The target is a bacterial HicB-like antitoxin of toxin-antitoxin system domain-containing protein.

Target sequence: MKKHFPVIIEQDGDGVYIVECPILKGCRSYGHTIDEAMKNIGEAIAVSVEDDFQESDISFIGMRDLELAV

Starting nanobody, numbered sequentially along the chain: QVKLEESGGGLVQAGGSLRLSCAASGRTDSISSNGWFRQTPGKERELVAAISSSGSWTHYADSVKGRFTISRDNAKSTVYLQMNSLKPEDTAVYYCAAYDREEFRNYWGPGTQVTVSS

The predicted pose of the binder on its target:
Amino acid sequence: MKKHFPVIIEQDGDGVYIVECPILKGCRSYGHTIDEAMKNIGEAIAVSVEDDFQESDISFIGMRDLELAV
Amino acid sequence: QVKLEESGGGLVQAGGSLRLSCAASGRTDSISSNGWFRQTPGKERELVAAISSSGSWTHYADSVKGRFTISRDNAKSTVYLQMNSLKPEDTAVYYCAAYDREEFRNYWGPGTQVTVSS
Repeated sequence: MKKHFPVIIEQDGDGVYIVECPILKGCRSYGHTIDEAMKNIGEAIAVSVEDDFQESDISFIGMRDLELAV
Repeated sequence: QVKLEESGGGLVQAGGSLRLSCAASGRTDSISSNGWFRQTPGKERELVAAISSSGSWTHYADSVKGRFTISRDNAKSTVYLQMNSLKPEDTAVYYCAAYDREEFRNYWGPGTQVTVSS
């Protein structure tokens, strides 16, 4: 059964790519390229997902960076 | 910081059984889950089974459900994979993994070969 996991990709001040799956608490990884980081978090997700994990009927569409004056 | 060592691999006839063990040493208090992956030449590693550090949940790949059982003995710092009703397509190098939630990475054992003859 294939399930969908959103992944957030960021880059720290040393150029390391930091990745996180926000629907799994504490599920993060990193890599020196985006491809490496994505492979690493795929493996981290794979060992972190519970057998009764259920996908929401709410689809992930995307993320936006919204600038506001506060 | 954690070191993993697999054992129990070998040659077995189709329909047979093997039990793999993964002994952990070193720092284990930050490990949130453990798992078994397998890999054939030229392919990416694929998940076989996973278990939480407490043993509260398990997860299996569809291809092994009903045939394989992951378990753990925390007093011995060991995770097991009981493989029953083995098929030739189960032939692979089996790796144990431990996910460290403080280091944000999997640690891997060196792997153990399982060969299922028809």

All structures and binding outcomes described here are computed, and none has been measured.

Problem: What happens when the nanobody takes S33F and F104Y together?

Solution: The pair is predicted to be very harmful. In the parent sequence, the best design so far, Ser33 hydrogen-bonds to the backbone of target Val47, while Phe104 rests against target Arg28 and bonds through its backbone to Ser29. The mutant cannot be placed reliably, and neither change can be singled out.

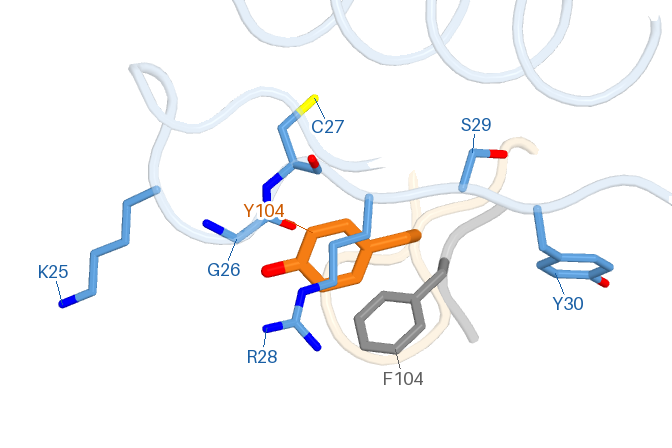
F104Y laid onto the parent's pose near target Arg28 and Ser29, with the old side chain gray, the new one orange and target residues blue. These views use one predicted model apiece and draw its polar contacts as dashes; the text counts only contacts that most of the models share.

Problem: How does Y99S, in the CDR3 loop, fare?

Solution: It is predicted to be very harmful. Tyr99 hydrogen-bonds to the target backbone at Gly26 and Arg28 and lies against Ala44. Serine keeps a hydroxyl but probably lacks the reach and ring surface for this job, and no dependable binding pose emerges.

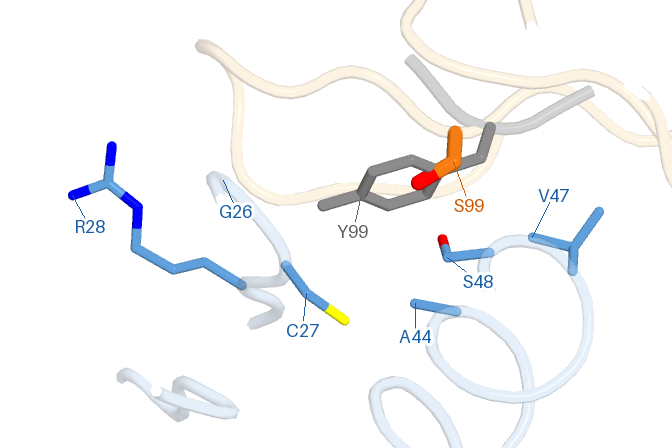
Y99S beside target Gly26, Arg28 and Ala44.

Problem: What do S33V in CDR1 and A50M in CDR2 do?

Solution: Together they are predicted to be severely harmful. Ser33 and Ala50 both meet target Val47, one by a hydrogen bond and the other by packing. Valine has no hydroxyl and methionine needs more room, so either might explain why the mutant's placement becomes uncertain.

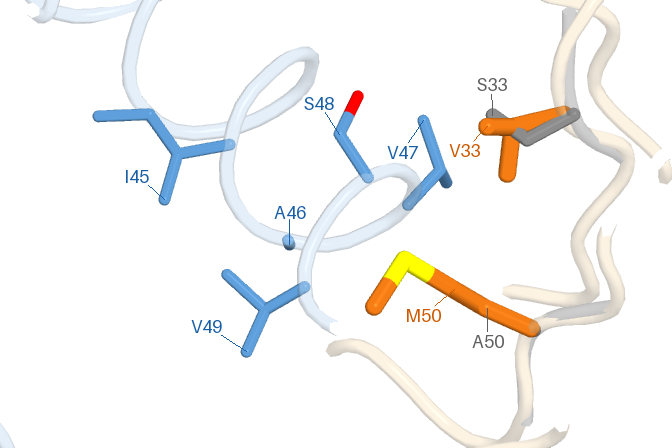
S33V and A50M laid onto the parent's pose around target Ala46, Val47 and Val49.

Problem: What is the effect of E103I in CDR3?

Solution: This change is predicted to be harmful. Glu103 only grazes target Tyr30, yet the isoleucine mutant has no trustworthy pose. So faint a contact does not explain the result.

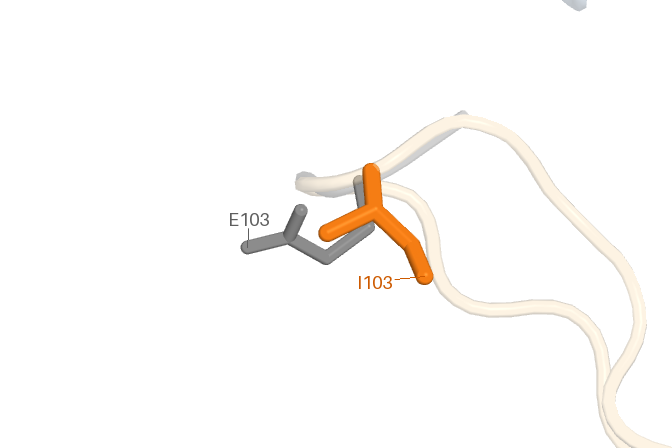
E103I, with no target residue near enough to be drawn.

Problem: What follows from W57K in CDR2?

Solution: It is predicted to be harmless, but is not kept. Trp57 lies across target Ser48, Val49 and Glu50, whereas lysine meets Asp51, and binder Thr58 and His59 lose their hydrogen bonds to that aspartate. The large ring appears dispensable.

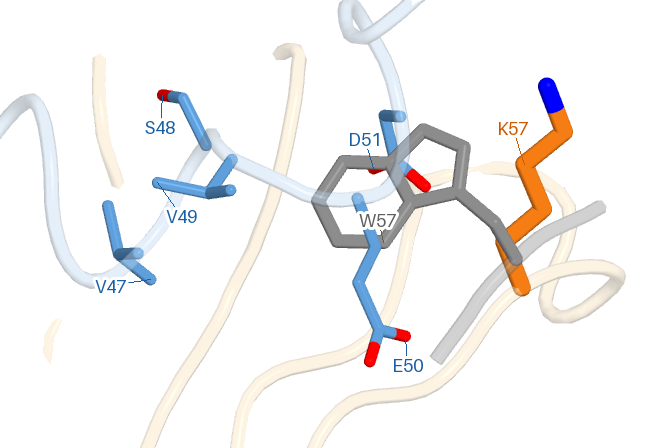
W57K alongside target Ser48 through Asp51.

Problem: How does a mutant carrying W57Q and F104M compare?

Solution: It is predicted to be very helpful and becomes the parent sequence. Gln57 lies against target Glu50 and Asp51, where tryptophan covers Ser48 through Glu50. Met104 keeps phenylalanine's contacts with target Arg28 and Ser29 and adds Ile18 and Tyr30, perhaps because a flexible hydrophobic chain fits these strands better than a rigid ring.

Binder Ala50 and Ser52 also gain packing against target Val49, and Ser52 against target Glu50, while binder Thr58 and His59 release target Asp51. Neither change is tested alone, so the credit belongs to the pair.

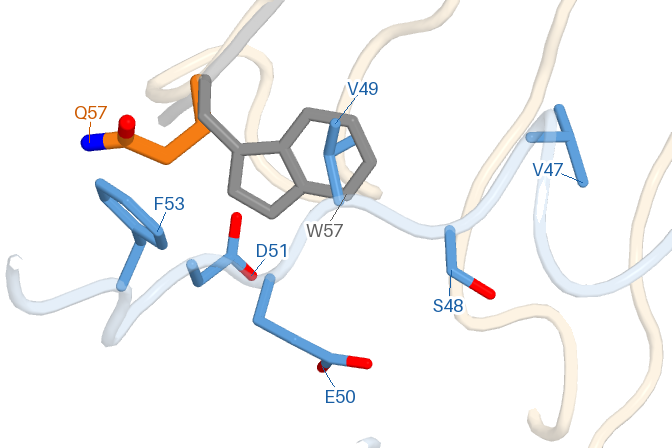
W57Q near target Val49, Glu50 and Asp51.

Problem: What comes of combining S32E and R101G?

Solution: The combination is predicted to be very harmful. Arg101 touches target Gly26 and forms a salt bridge with Glu50, while glycine merely brushes Arg28. Binder position 32 trades a faint contact with target Val49 for one with Gly26, and the newly gained packing of binder Ala50 and Ser52 disappears. The lost salt bridge is a plausible but unproven cause.

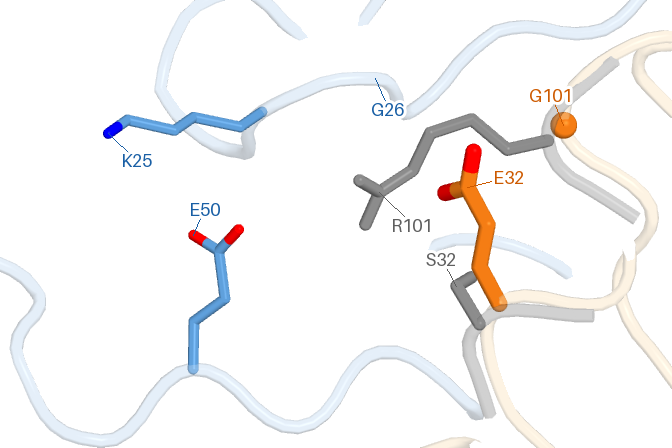
R101G and S32E with target Lys25, Gly26 and Glu50.

Problem: What if the changes are S54D and M104G?

Solution: These are predicted to be severely harmful. Ser54 hydrogen-bonds to target Asp51, but aspartate makes no lasting contact, possibly because the two negative charges repel. Gly104 only skims the target strand from Arg28 to Tyr30 and loses Ile18. Binder Ala50 and Ser52 again lose packing, and new backbone bonds from binder Arg101 and Glu102 to target Arg28 apparently fail to compensate.

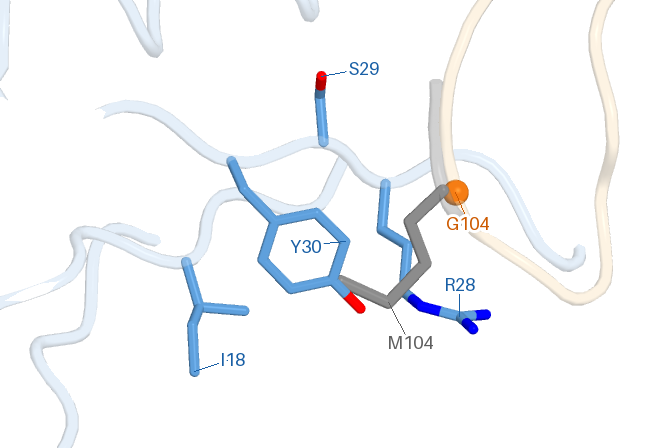
M104G facing target Ile18, Arg28, Ser29 and Tyr30.

Problem: What does S54Q do in CDR2?

Solution: It is predicted to be helpful and joins the parent sequence. Gln54 keeps the backbone hydrogen bond to target Asp51 and replaces serine's side-chain bond with packing. Binder Gly55 and Ser56 gain hydrogen bonds to the same aspartate, suggesting that the benefit comes from the whole loop settling around it.

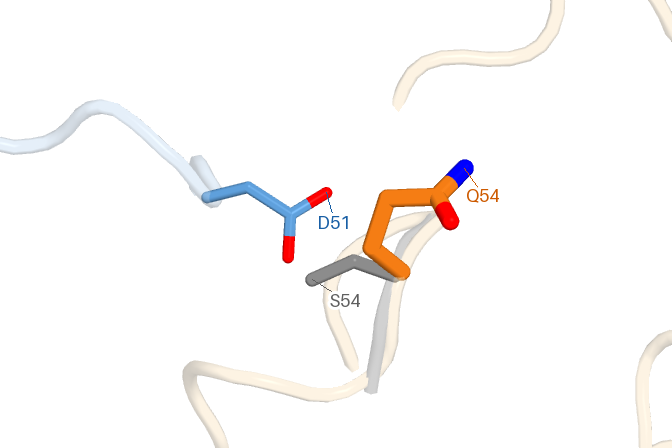
S54Q next to target Asp51.

Problem: How does the nanobody respond to Y99Q?

Solution: The change is predicted to be very harmful. The mutant has no reliable pose, whereas Tyr99 holds target Gly26, Arg28 and Ala44. Glutamine is longer than serine and can also hydrogen-bond, so polarity without the ring seems insufficient.

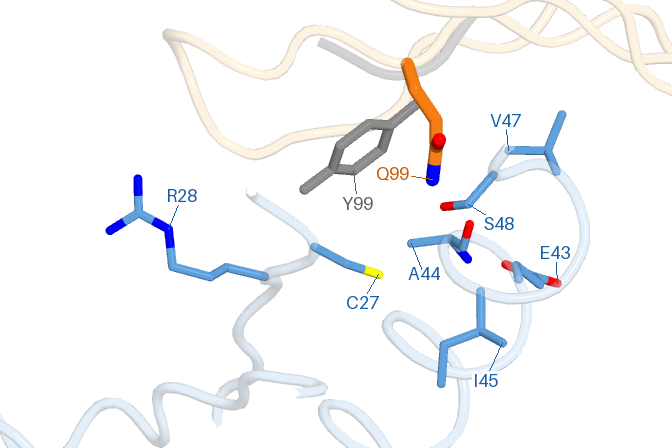
Y99Q laid onto the parent's pose near target Cys27, Arg28 and Ala44.

Problem: What about S32N with Y99L?

Solution: This pair is predicted to be very harmful too, and leaves the binding pose unresolved. Ser32 only brushes target Val49 and Glu50. Leucine is hydrophobic but cannot reproduce tyrosine's hydrogen bonds to the target backbone. The other Tyr99 mutants make Y99L the likelier cause, although it is not isolated here.

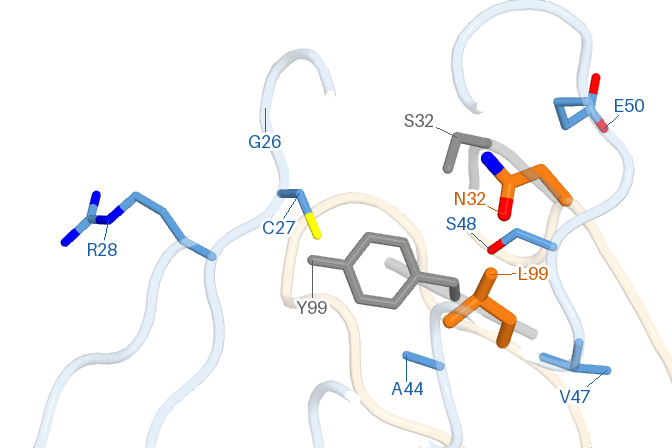
Y99L and S32N among target Gly26, Arg28, Ala44 and Glu50.

Problem: Where does H59P, in CDR2, leave the design?

Solution: It is predicted to be harmless, and the parent sequence stays as it is. His59 now sits at the fringe of target Ala46 and Val49. Proline packs against that valine while binder Gln57 loses its packing with target Glu50, which may be an even trade.

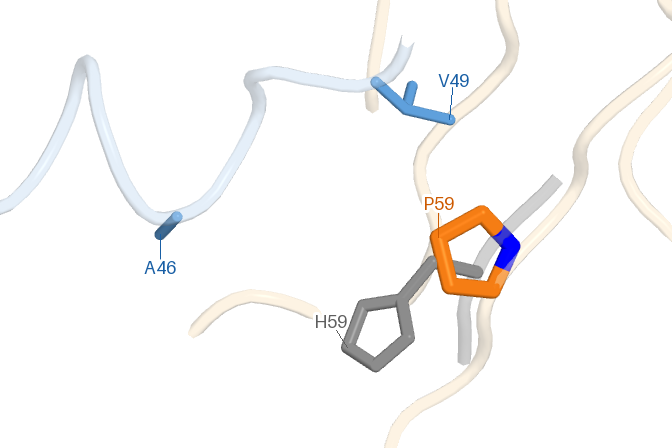
H59P beside target Ala46 and Val49.

Problem: What results from S33T?

Solution: It is predicted to be severely harmful. Threonine retains a hydroxyl like the one Ser33 offers to the backbone of target Val47, yet the mutant cannot be placed with confidence. There may be no room for an extra methyl group, which would also fit the paired mutants carrying phenylalanine or valine here.

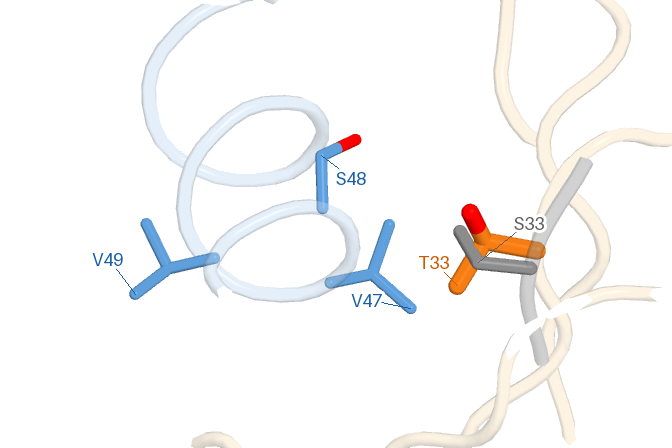
S33T near target Val47, Ser48 and Val49.

Problem: How do S32V and S52D fare together?

Solution: They are predicted to be harmful. Ser52 nestles against target Val49, Glu50 and Asp51 and hydrogen-bonds to the last, while aspartate keeps only a glancing contact with Val49. Binder Ser53 also loses a bond to target Asp51, and Val32 loses serine's faint contacts. Repulsion from this acidic stretch is a reasonable guess, though both changes could contribute.

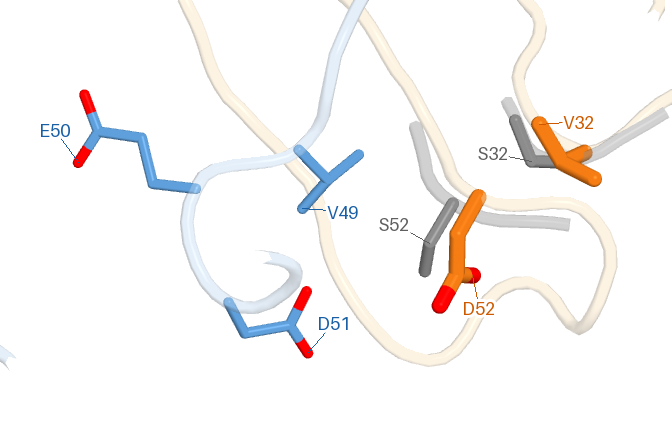
S52D and S32V with target Val49, Glu50 and Asp51.

Problem: What is the outcome of N34I in CDR1?

Solution: The change is predicted to be harmful. Asparagine and isoleucine alike hardly reach target Val47, but binder Arg45 loses its salt bridge to target Glu43, and binder Ala50 its packing with target Val49. The effect may therefore be indirect.

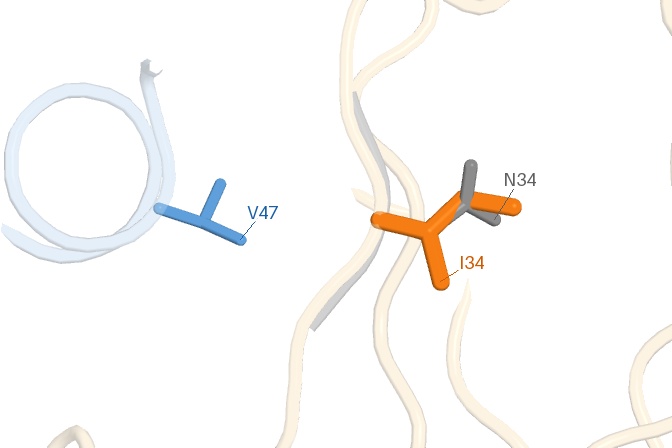
N34I near target Val47.

Problem: What does S56V do in CDR2?

Solution: It is predicted to be harmless, though it is not carried forward. Ser56 bonds to target Asp51 through both backbone and side chain. Valine preserves the backbone bond and the packing, and binder Gln57 gains contact with target Phe53, so the hydroxyl seems optional.

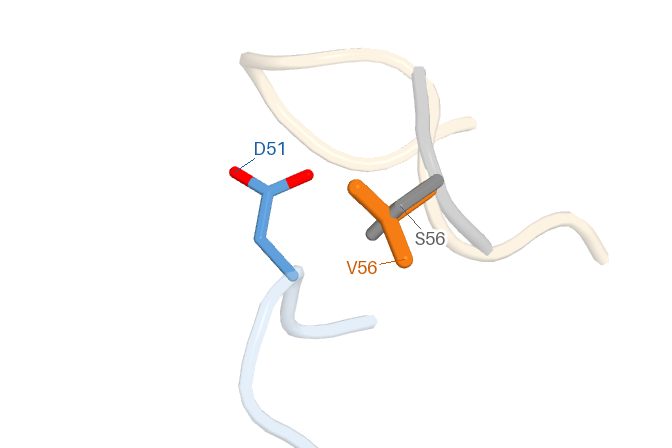
S56V beside target Asp51.

Problem: And what of S56M with R101G?

Solution: This pair is predicted to be harmful. Met56 keeps the same contacts as valine, while Gly101 gives up arginine's salt bridge to target Glu50 and its packing against Gly26. Removing a positive charge near target Lys25 apparently does not make up for that. Both mutants containing R101G suffer, which implicates it without isolating it.

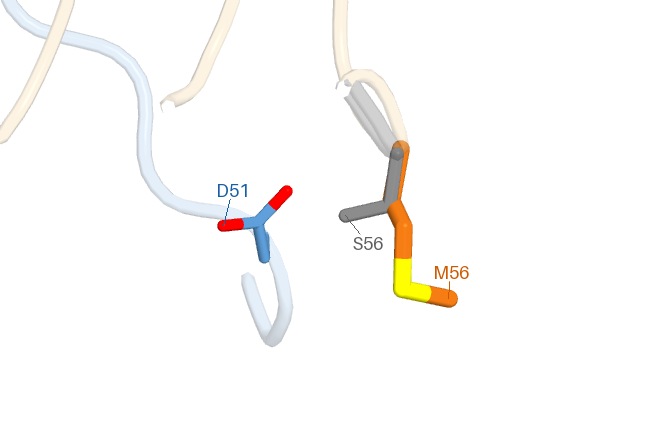
S56M next to target Asp51.

Problem: How does S56N compare with the parent sequence?

Solution: It is predicted to be harmful. Although polar like serine, Asn56 scarcely meets target Asp51 and loses even the backbone bond that valine and methionine retain. Keeping the loop's backbone in place seems to matter more here than a polar side chain.

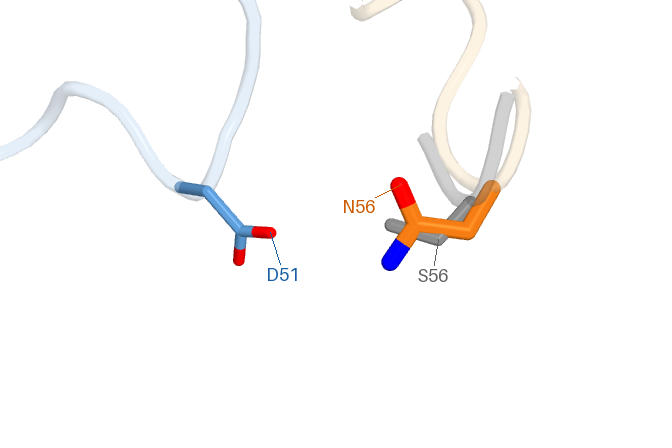
S56N with target Asp51.

The best design overall carries W57Q, F104M and S54Q. It is predicted to bind far better than the starting nanobody, with moderate confidence in the modelled interface.

Final sequence: QVKLEESGGGLVQAGGSLRLSCAASGRTDSISSNGWFRQTPGKERELVAAISSQGSQTHYADSVKGRFTISRDNAKSTVYLQMNSLKPEDTAVYYCAAYDREEMRNYWGPGTQVTVSS

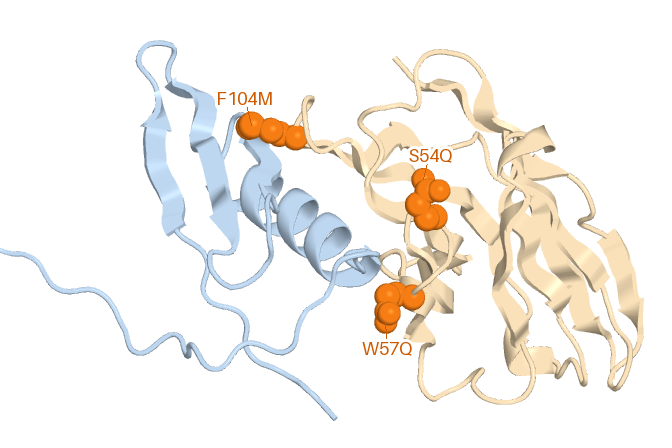
The whole final complex, with the target pale blue, the binder pale orange and side chains that differ from the start as orange spheres.

Against this target, the predictions favor a binder with tyrosine at 99, reaching the target backbone at Gly26 and Arg28, and a small serine at 33, bonding to target Val47. The binder's framework residues Phe37, Arg45, Leu47 and Trp108 cover the target helix at Glu43, Ala46 and Val47, though none is varied. The favored CDR2 wraps target Asp51 with uncharged residues from Ser52 to Gln57, including Gln54. Gln57 is favored together with a flexible, hydrophobic Met104 on the target strands, and Arg101 appears worth keeping opposite target Glu50.

Binder positions 56, 57 and 59 tolerate some variety. The predictions argue against replacing Tyr99, enlarging Ser33, or introducing Ile34, Ile103 or Asn56. On the evidence of paired changes only, they also disfavor acidic side chains at 52 and 54 and glycine at 101 and 104.